The target is a PRD domain-containing protein from Photobacterium.

Target sequence: MKERLTLLQQTKVISHEASQATETAIGLIIQQLAISQDNDQFQMAMTHFARAYDRIKNGIPVAEGLDQDILDEIMKDNTYEFVLKLNQAITDKVGLFDVPVAENSFFISNLFSLCQACPTKEEAC

Starting nanobody, numbered sequentially rather than by an antibody scheme: EVQLLESGGGLVQPGGSLRLSCAASGFTFGVLVDYWVRQAPGKGPEWVSTINGKNGNTYYADSVKGRFTISRDNSKNTLYLQMNSLRAEDTAVYYCAKLTERNHYIYFFYRGQGTLVTVSS

This is the structural model for those sequences.
């Protein structure tokens, strides 16, 4: 994943600051989840995080969040509390204190999907 | 299903020119960037050039500025790299690549198989 972030920054898809924030997010996620950084879903989720970081910092968040029916199903799952705590830890650490609801819904969805892809977990995942 | 196929590589003398092509097969939308990367023997990948999928702005690595030109022909779904004033250090396998975004949170990275460029006397 580190090589991917370097390329995204070099190709001007993401800022330097977004690259650094995403490396921090990766560190927090791999501490909690037994997921490979070579996993395609993980790489997609981190690419989204880096792009969303830049949108939020530049004051141009997406207008529409995740479909409410999909979000409602995520909220009913027993892993939702873990996903919320992990998402909060990540956004706090990278300095995203005012994450718009629409953007946050996609952060939650991506973390939820990573938890569902994780074959090994503790009680929290 | 998107597949990328590079062509136009070969052996060229220093100071010469080559034009690389990258034909895309399959359907693509939501293109953020088209780009070229290269990998010299025994080295890691090096970004060469980018064209922005929305506004068409172009960007170049310092090592190739003024010598290389990226372009795109949308009618042929083909990306180009015009390489002029070639040097020995430009010897590498050249890959075209594409990043697409769908619904602001779904991303696909595509890369071709590469084409070899050798710059030698």
């Amino acid at each position: 994943m580190k090589e991917r972030l370097t390329l995204l920054q070099q190709t001007k898809v993401i800022s330097h600051e977004a690259s650094q924030a995403t490396e921090t997010a990766i560190g927090l996620i791999i501490q909690q989840l037994a997921i490979s950084q070579d996993n395609d879903q993980f790489q997609m989720a981190m690419t989204h995080f880096a792009r969303a970081y830049d949108r939020i910092k530049n004051g141009i968040p997406v207008a529409e969040g995740l479909d409410q029916d999909i979000l409602d199903e995520i909220m009913k799952d027993n892993t939702y509390e873990f996903v919320l705590k992990l998402n909060q830890a990540i956004t706090d650490k990278v300095g995203l204190f005012d994450v718009p609801v629409a953007e946050n819904s996609f952060f939650i969805s991506n973390l939820f999907s990573l938890c569902q892809a994780c074959p090994t977990k503790e009680e929290a995942c | 299903e998107v597949q990328l196929l590079e062509s136009g590589g070969g052996l060229v003398q220093p100071g010469g020119s080559l034009r690389l092509s990258c034909a895309a097969s399959g359907f693509t939308f939501g293109v953020l960037v088209d780009y070229w990367v290269r990998q010299a023997p025994g080295k890691g990948p090096e970004w060469v050039s980018t064209i922005n999928g929305k506004n068409g702005n172009t960007y170049y690595a310092d090592s190739v500025k003024g010598r290389f030109t990226i372009s795109r022909d949308n009618s042929k779904n083909t990306l180009y790299l015009q390489m002029n004033s070639l040097r020995a250090e430009d010897t590498a396998v050249y890959y075209c690549a594409k990043l697409t975004e769908r619904n602001h949170y779904i991303y696909f990275f595509y890369r071709g198989q590469g084409t070899l460029v050798t710059v030698s006397s």

All structures here are modeled, and every effect on binding is a prediction, not a measurement.

The first step is Tyr107Leu, in the binder's CDR3, and the resulting complex is predicted to be less tight than that of the starting design. Tyr107 rests against the target's helical residues Met44, Thr47, His48 and Arg51, whereas the leucine variant finds no reliable pose. Hydrophobic character alone appears insufficient here, and the starting design remains the running best.

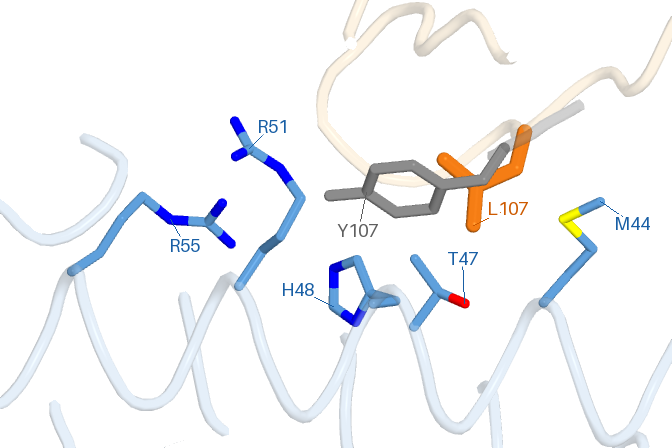
Tyr107Leu, with the old side chain in gray, the new one in orange, and target Met44, Thr47, His48, Arg51 and Arg55 in blue. Dashes in these pictures mark polar contacts in a single prediction; the discussion ignores those that don't recur across predictions.

With Tyr107Thr in place, the binder is expected to underperform the running best. The tyrosine's contacts again give way to an uncertain placement. A short, polar, β-branched side chain seems a poor substitute for the ring, so tyrosine stays.

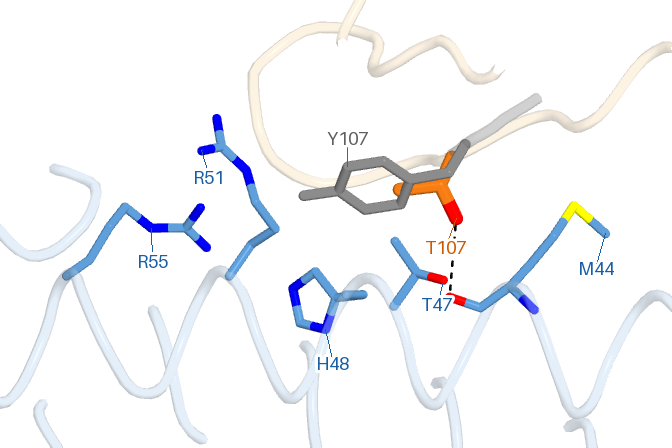
Tyr107Thr beside target Met44, Thr47, His48, Arg51 and Arg55.

The Glu101Lys variant should, by prediction, bind less tightly than the running best. Glu101 in CDR3 forms a salt bridge with target Arg51, and with lysine the binder cannot be placed reliably. The charge reversal probably turns attraction into repulsion, and it is dropped.

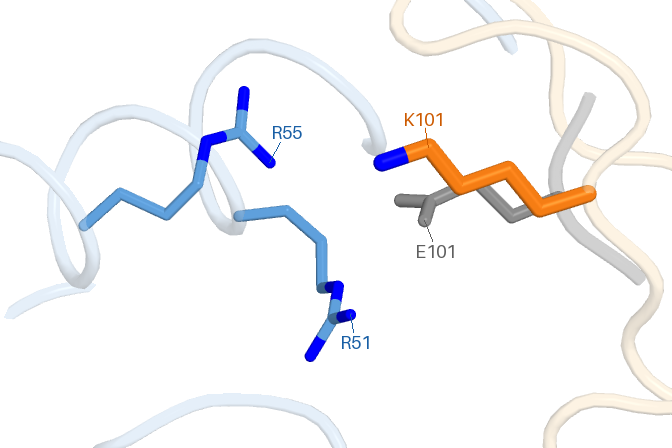
Glu101Lys laid onto the earlier design's pose, with target Arg51 and Arg55.

In the next step, Phe109Glu renders the modeled binder stickier toward the target. Phe109 in CDR3 lies against target Arg4, and glutamate replaces that packing with a salt bridge, which plausibly suits the positive guanidinium group better. Elsewhere, binder Asn52 gains a hydrogen bond to the backbone of target Thr11, while binder Tyr59 leaves target Lys12. This variant becomes the running best.

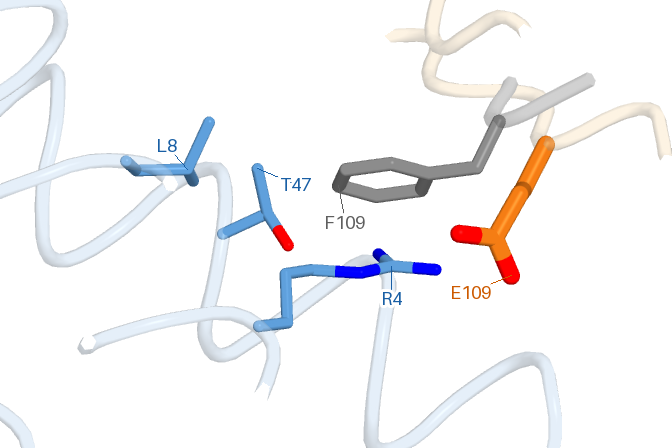
Phe109Glu with target Arg4, Leu8 and Thr47.

Leu99Phe leaves the binder's predicted hold on the target about as it was. The larger CDR3 side chain keeps leucine's contact with target Leu8 and also reaches Val13. Neighboring contacts shift: binder Tyr35 meets target Thr11, for example, but binder Trp47 leaves target Leu7 and binder Asn52 loses its hydrogen bond. Gains and losses may cancel, and the swap is not kept.

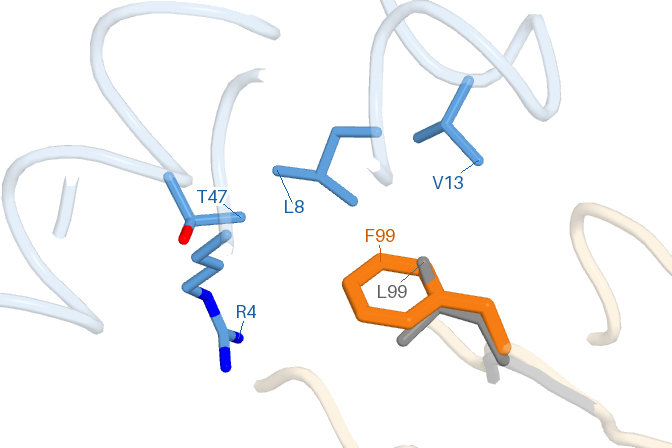
Leu99Phe, with the old binder laid onto the new pose, near target Arg4, Leu8, Val13 and Thr47.

Following His104Trp, the binder is predicted to bind less tightly. His104 in CDR3 touches target Val62 and Phe106, but tryptophan retains only Val62. The bulkier indole may be unable to settle against both, so histidine is retained.

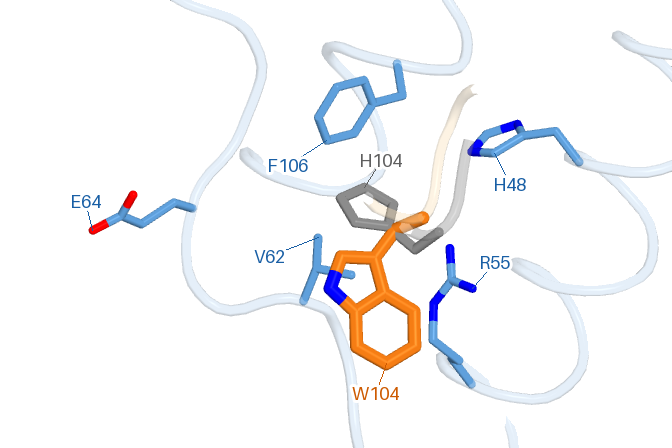
His104Trp among target His48, Arg55, Val62, Glu64 and Phe106.

The complex between the target and the Tyr59Trp variant is computed to be weaker than that of the running best. Tyr59 in CDR2 contacts target Thr11, and tryptophan adds the adjacent Gln10, but binder His104 loses target Phe106. The local gain may not repay that disturbance, and the swap is discarded.

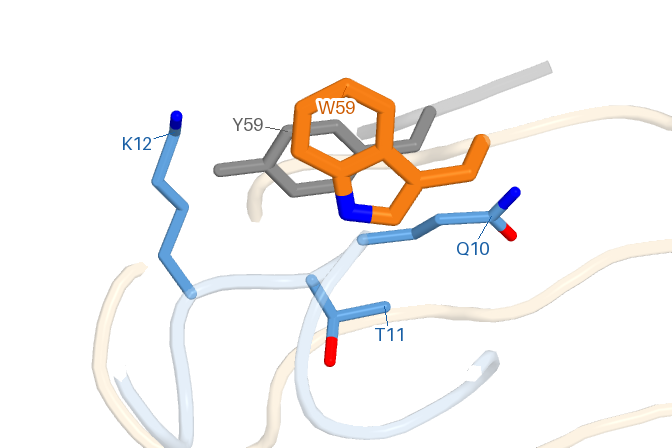
Tyr59Trp alongside target Gln10, Thr11 and Lys12.

With Tyr107Pro in place, the binder is predicted to outperform the running best by a wide margin. Proline keeps the contacts with target Thr47 and His48 while giving up Met44 and Arg51. Around it, binder Glu101 gains a salt bridge to target Arg55, binder Tyr105 reaches target Val62, and binder Glu109 meets target Met44, although binder His104 leaves target Val62 and Phe106. Proline restricts the backbone, and it may shape CDR3 so that its neighbors fit better. The swap is carried forward with Phe109Glu.

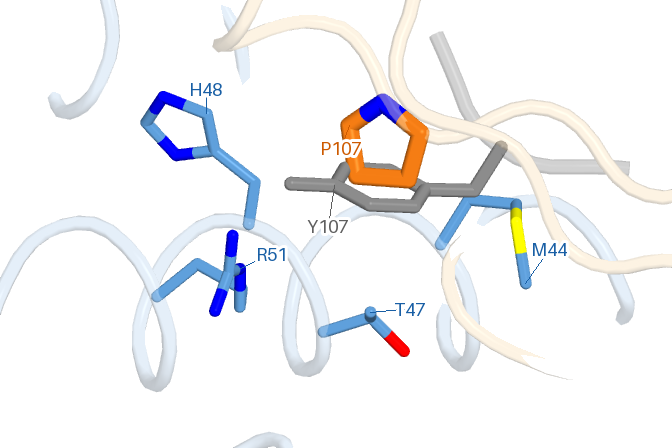
Tyr107Pro with target Met44, Thr47, His48 and Arg51.

The Ile106Val variant is expected to bind about as well as the running best. Neither side chain has a persistent target contact at this CDR3 position, so trimming a carbon plausibly matters little. Binder Arg111 no longer sits near the like-charged target Arg4, but no clear benefit follows, and isoleucine stays.

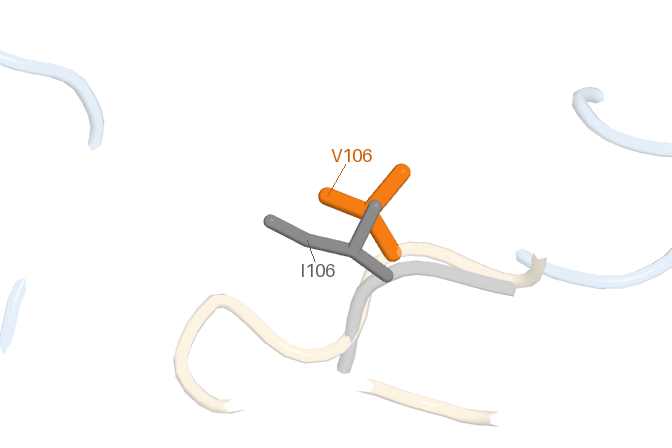
Ile106Val, with no target residue close enough to be drawn.

In the next step, His104Glu renders the modeled binder far less sticky and is rejected. In this background neither histidine nor glutamate touches the target consistently, so the contacts do not explain the loss.

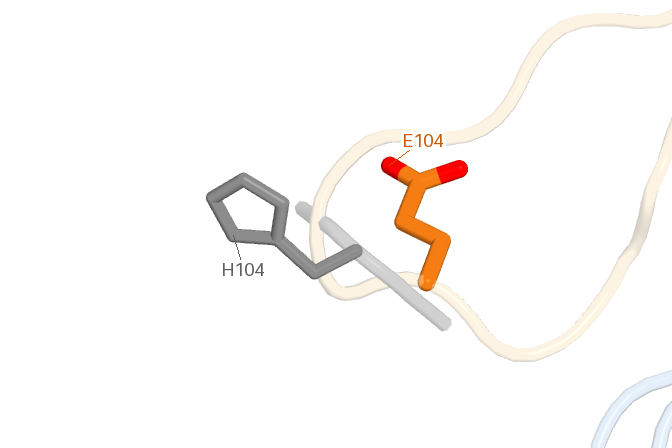
His104Glu, with the old binder laid onto the new pose and no target residue near enough to show.

Leu32Glu leaves the predicted hold on the target far looser than that of the running best. Leu32 in CDR1 nestles against target Val13 and Arg51, while the glutamate variant has no dependable binding geometry. Despite the nearby arginine, this site seems to call for nonpolar packing, perhaps because burying a carboxylate beside valine is costly. Leucine is kept.

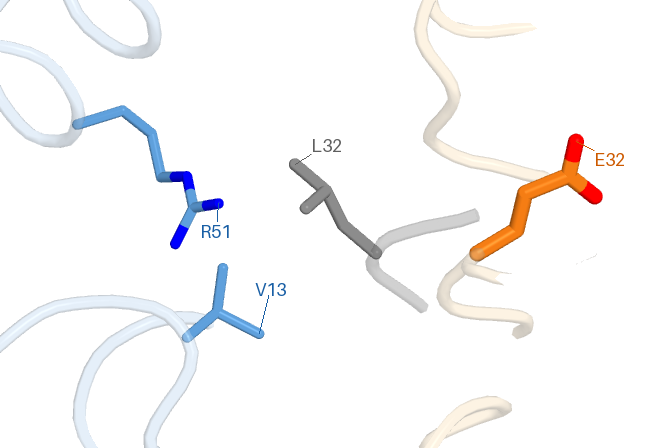
Leu32Glu laid onto the earlier design's pose, with target Val13 and Arg51.

Following Thr50Gln, the binder is expected to bind less tightly. Thr50 in CDR2 simply rests on target Thr11. Glutamine touches both Leu7 and Thr11 of the target, hydrogen bonding to the former's backbone and to the latter. Among other shifts, binder Tyr59 moves from target Thr11 to Leu7 and Gln10, and binder Tyr35 loses target Leu7. The new hydrogen bonds may not repay the cost of desolvating an amide and rearranging its neighbors, and threonine stays.

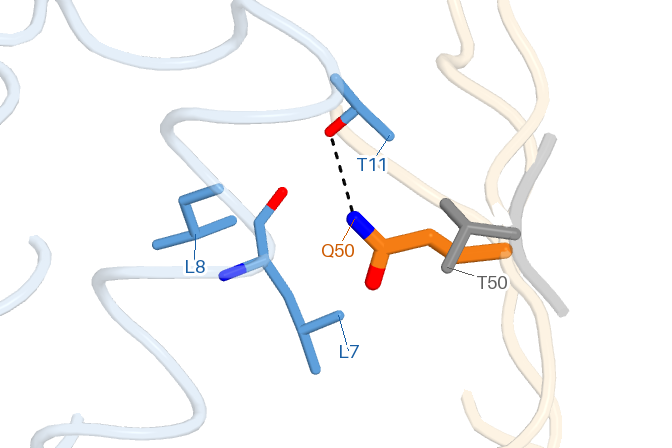
Thr50Gln beside target Leu7, Leu8 and Thr11.

The complex with the Asn103Arg variant is predicted to be tighter than that of the running best. Neither residue makes a lasting target contact from this CDR3 position, but the adjacent His104 now lies against target Glu64 and Phe106. The benefit is therefore probably indirect, perhaps through loop conformation. The swap joins the running best.

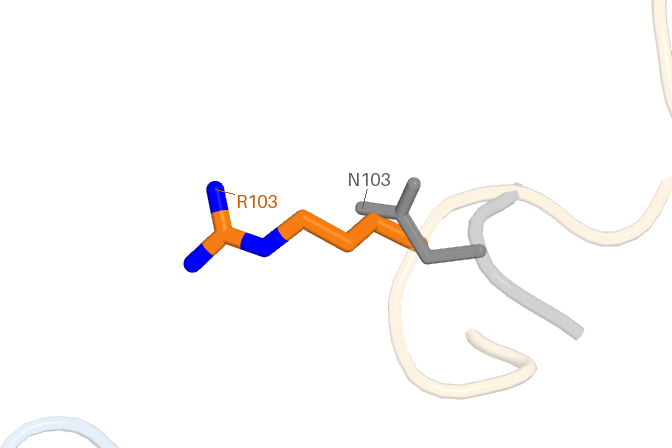
Asn103Arg, with no target residue within drawing distance.

With Glu101Trp in place, the binder is computed to fall far short of the running best. Glu101 bridges to target Arg51 and Arg55, and the tryptophan variant has no well-defined pose. Together with the lysine result, this suggests that the position needs its negative charge, which is retained.

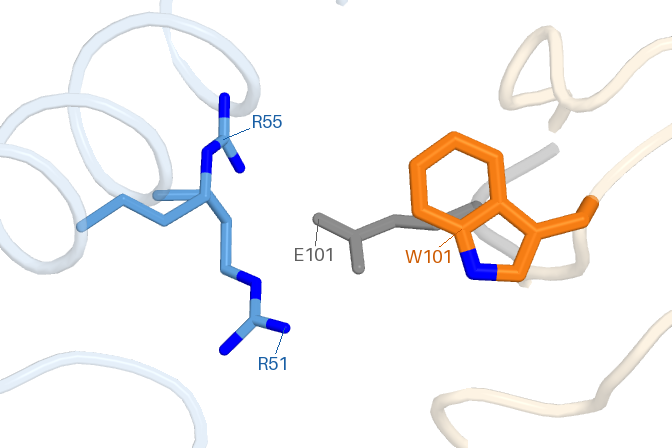
Glu101Trp laid onto the earlier design's pose, with target Arg51 and Arg55.

The Glu109Ala variant should, by prediction, bind far less tightly than the running best. Glu109 pairs with target Arg4 and leans on target Met44, whereas with alanine the binder's placement becomes uncertain. A methyl group offers neither the charge nor the reach, which likely accounts for the loss. Glutamate stays.

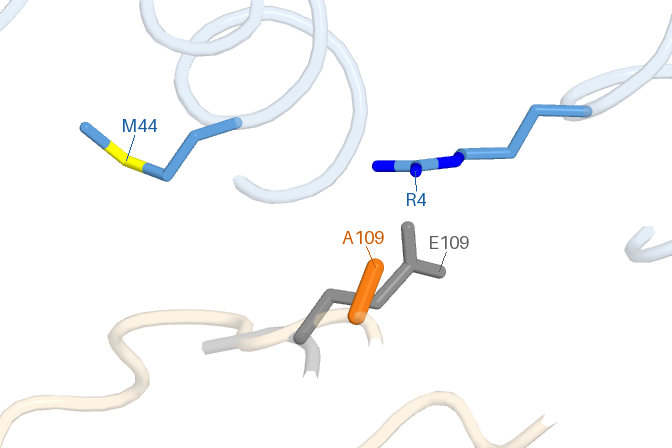
Glu109Ala with target Arg4 and Met44.

In the next step, Pro107Ile renders the modeled binder far less sticky. Isoleucine keeps proline's contacts with target Thr47 and His48 and adds Met44, while binder His104 loses target Glu64. Proline's backbone constraint thus seems to matter more than extra side-chain contact, and the swap is dropped.

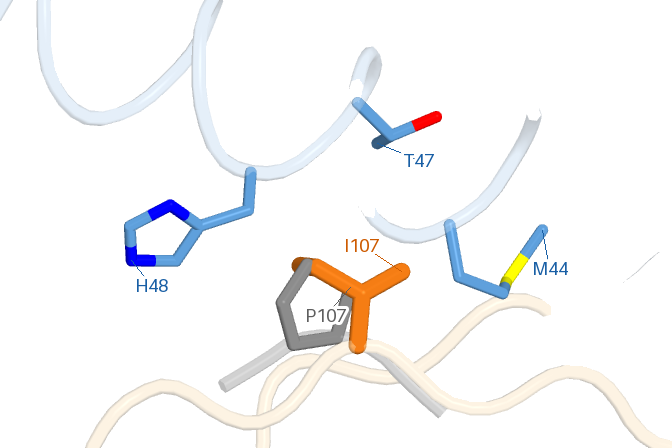
Pro107Ile beside target Met44, Thr47 and His48.

Pro107Tyr, which restores the starting residue, leaves the predicted hold far looser. Proline's fit against target Thr47 and His48 gives way to an unresolved pose. The contacts do not show why tyrosine allowed a defined complex earlier but not here, yet the direction agrees with the earlier gain from proline, which is kept.

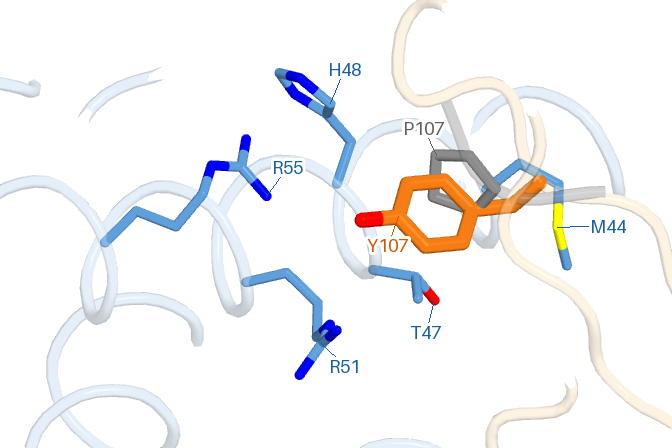
Pro107Tyr with target Met44, Thr47, His48, Arg51 and Arg55.

The best design overall carries Asn103Arg + Tyr107Pro + Phe109Glu. Its interface is modeled with confidence, and it is predicted to bind far more tightly than the starting nanobody.

Final sequence: EVQLLESGGGLVQPGGSLRLSCAASGFTFGVLVDYWVRQAPGKGPEWVSTINGKNGNTYYADSVKGRFTISRDNSKNTLYLQMNSLRAEDTAVYYCAKLTERRHYIPFEYRGQGTLVTVSS

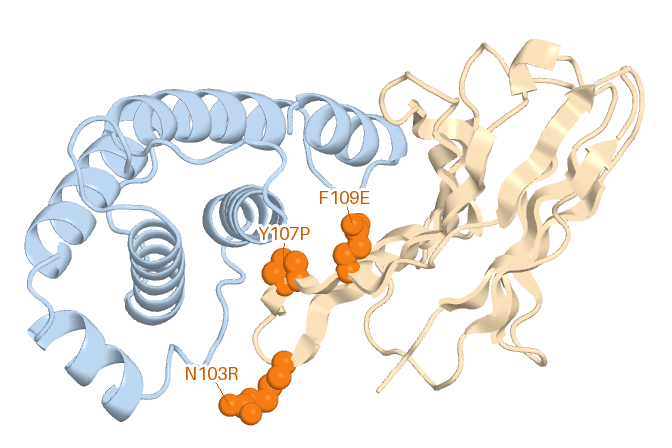
The whole final complex, with the target in pale blue, the binder in pale orange, and side chains that differ from the start as orange spheres.

Against this target, the predictions favor a CDR3 that presents carboxylates to helical arginines: binder Glu101 to target Arg51 and Arg55, and binder Glu109 to target Arg4. Between them, they favor proline at binder position 107, against target Thr47 and His48, over aromatic or branched side chains. Arginine is preferred to asparagine at binder position 103, apparently indirectly, and histidine to tryptophan or glutamate at 104. Outside CDR3, they favor nonpolar Leu32 against target Val13 and Arg51, with compact Thr50 and aromatic Tyr59 against target Thr11.

The predictions argue against removing either of those carboxylates, putting an acid at binder position 32 merely because an arginine is near, or enlarging binder residues 50 and 59. Added contacts alone are a poor guide here, and the modeled gains appear to come from well-placed charges and a loop shaped to present them.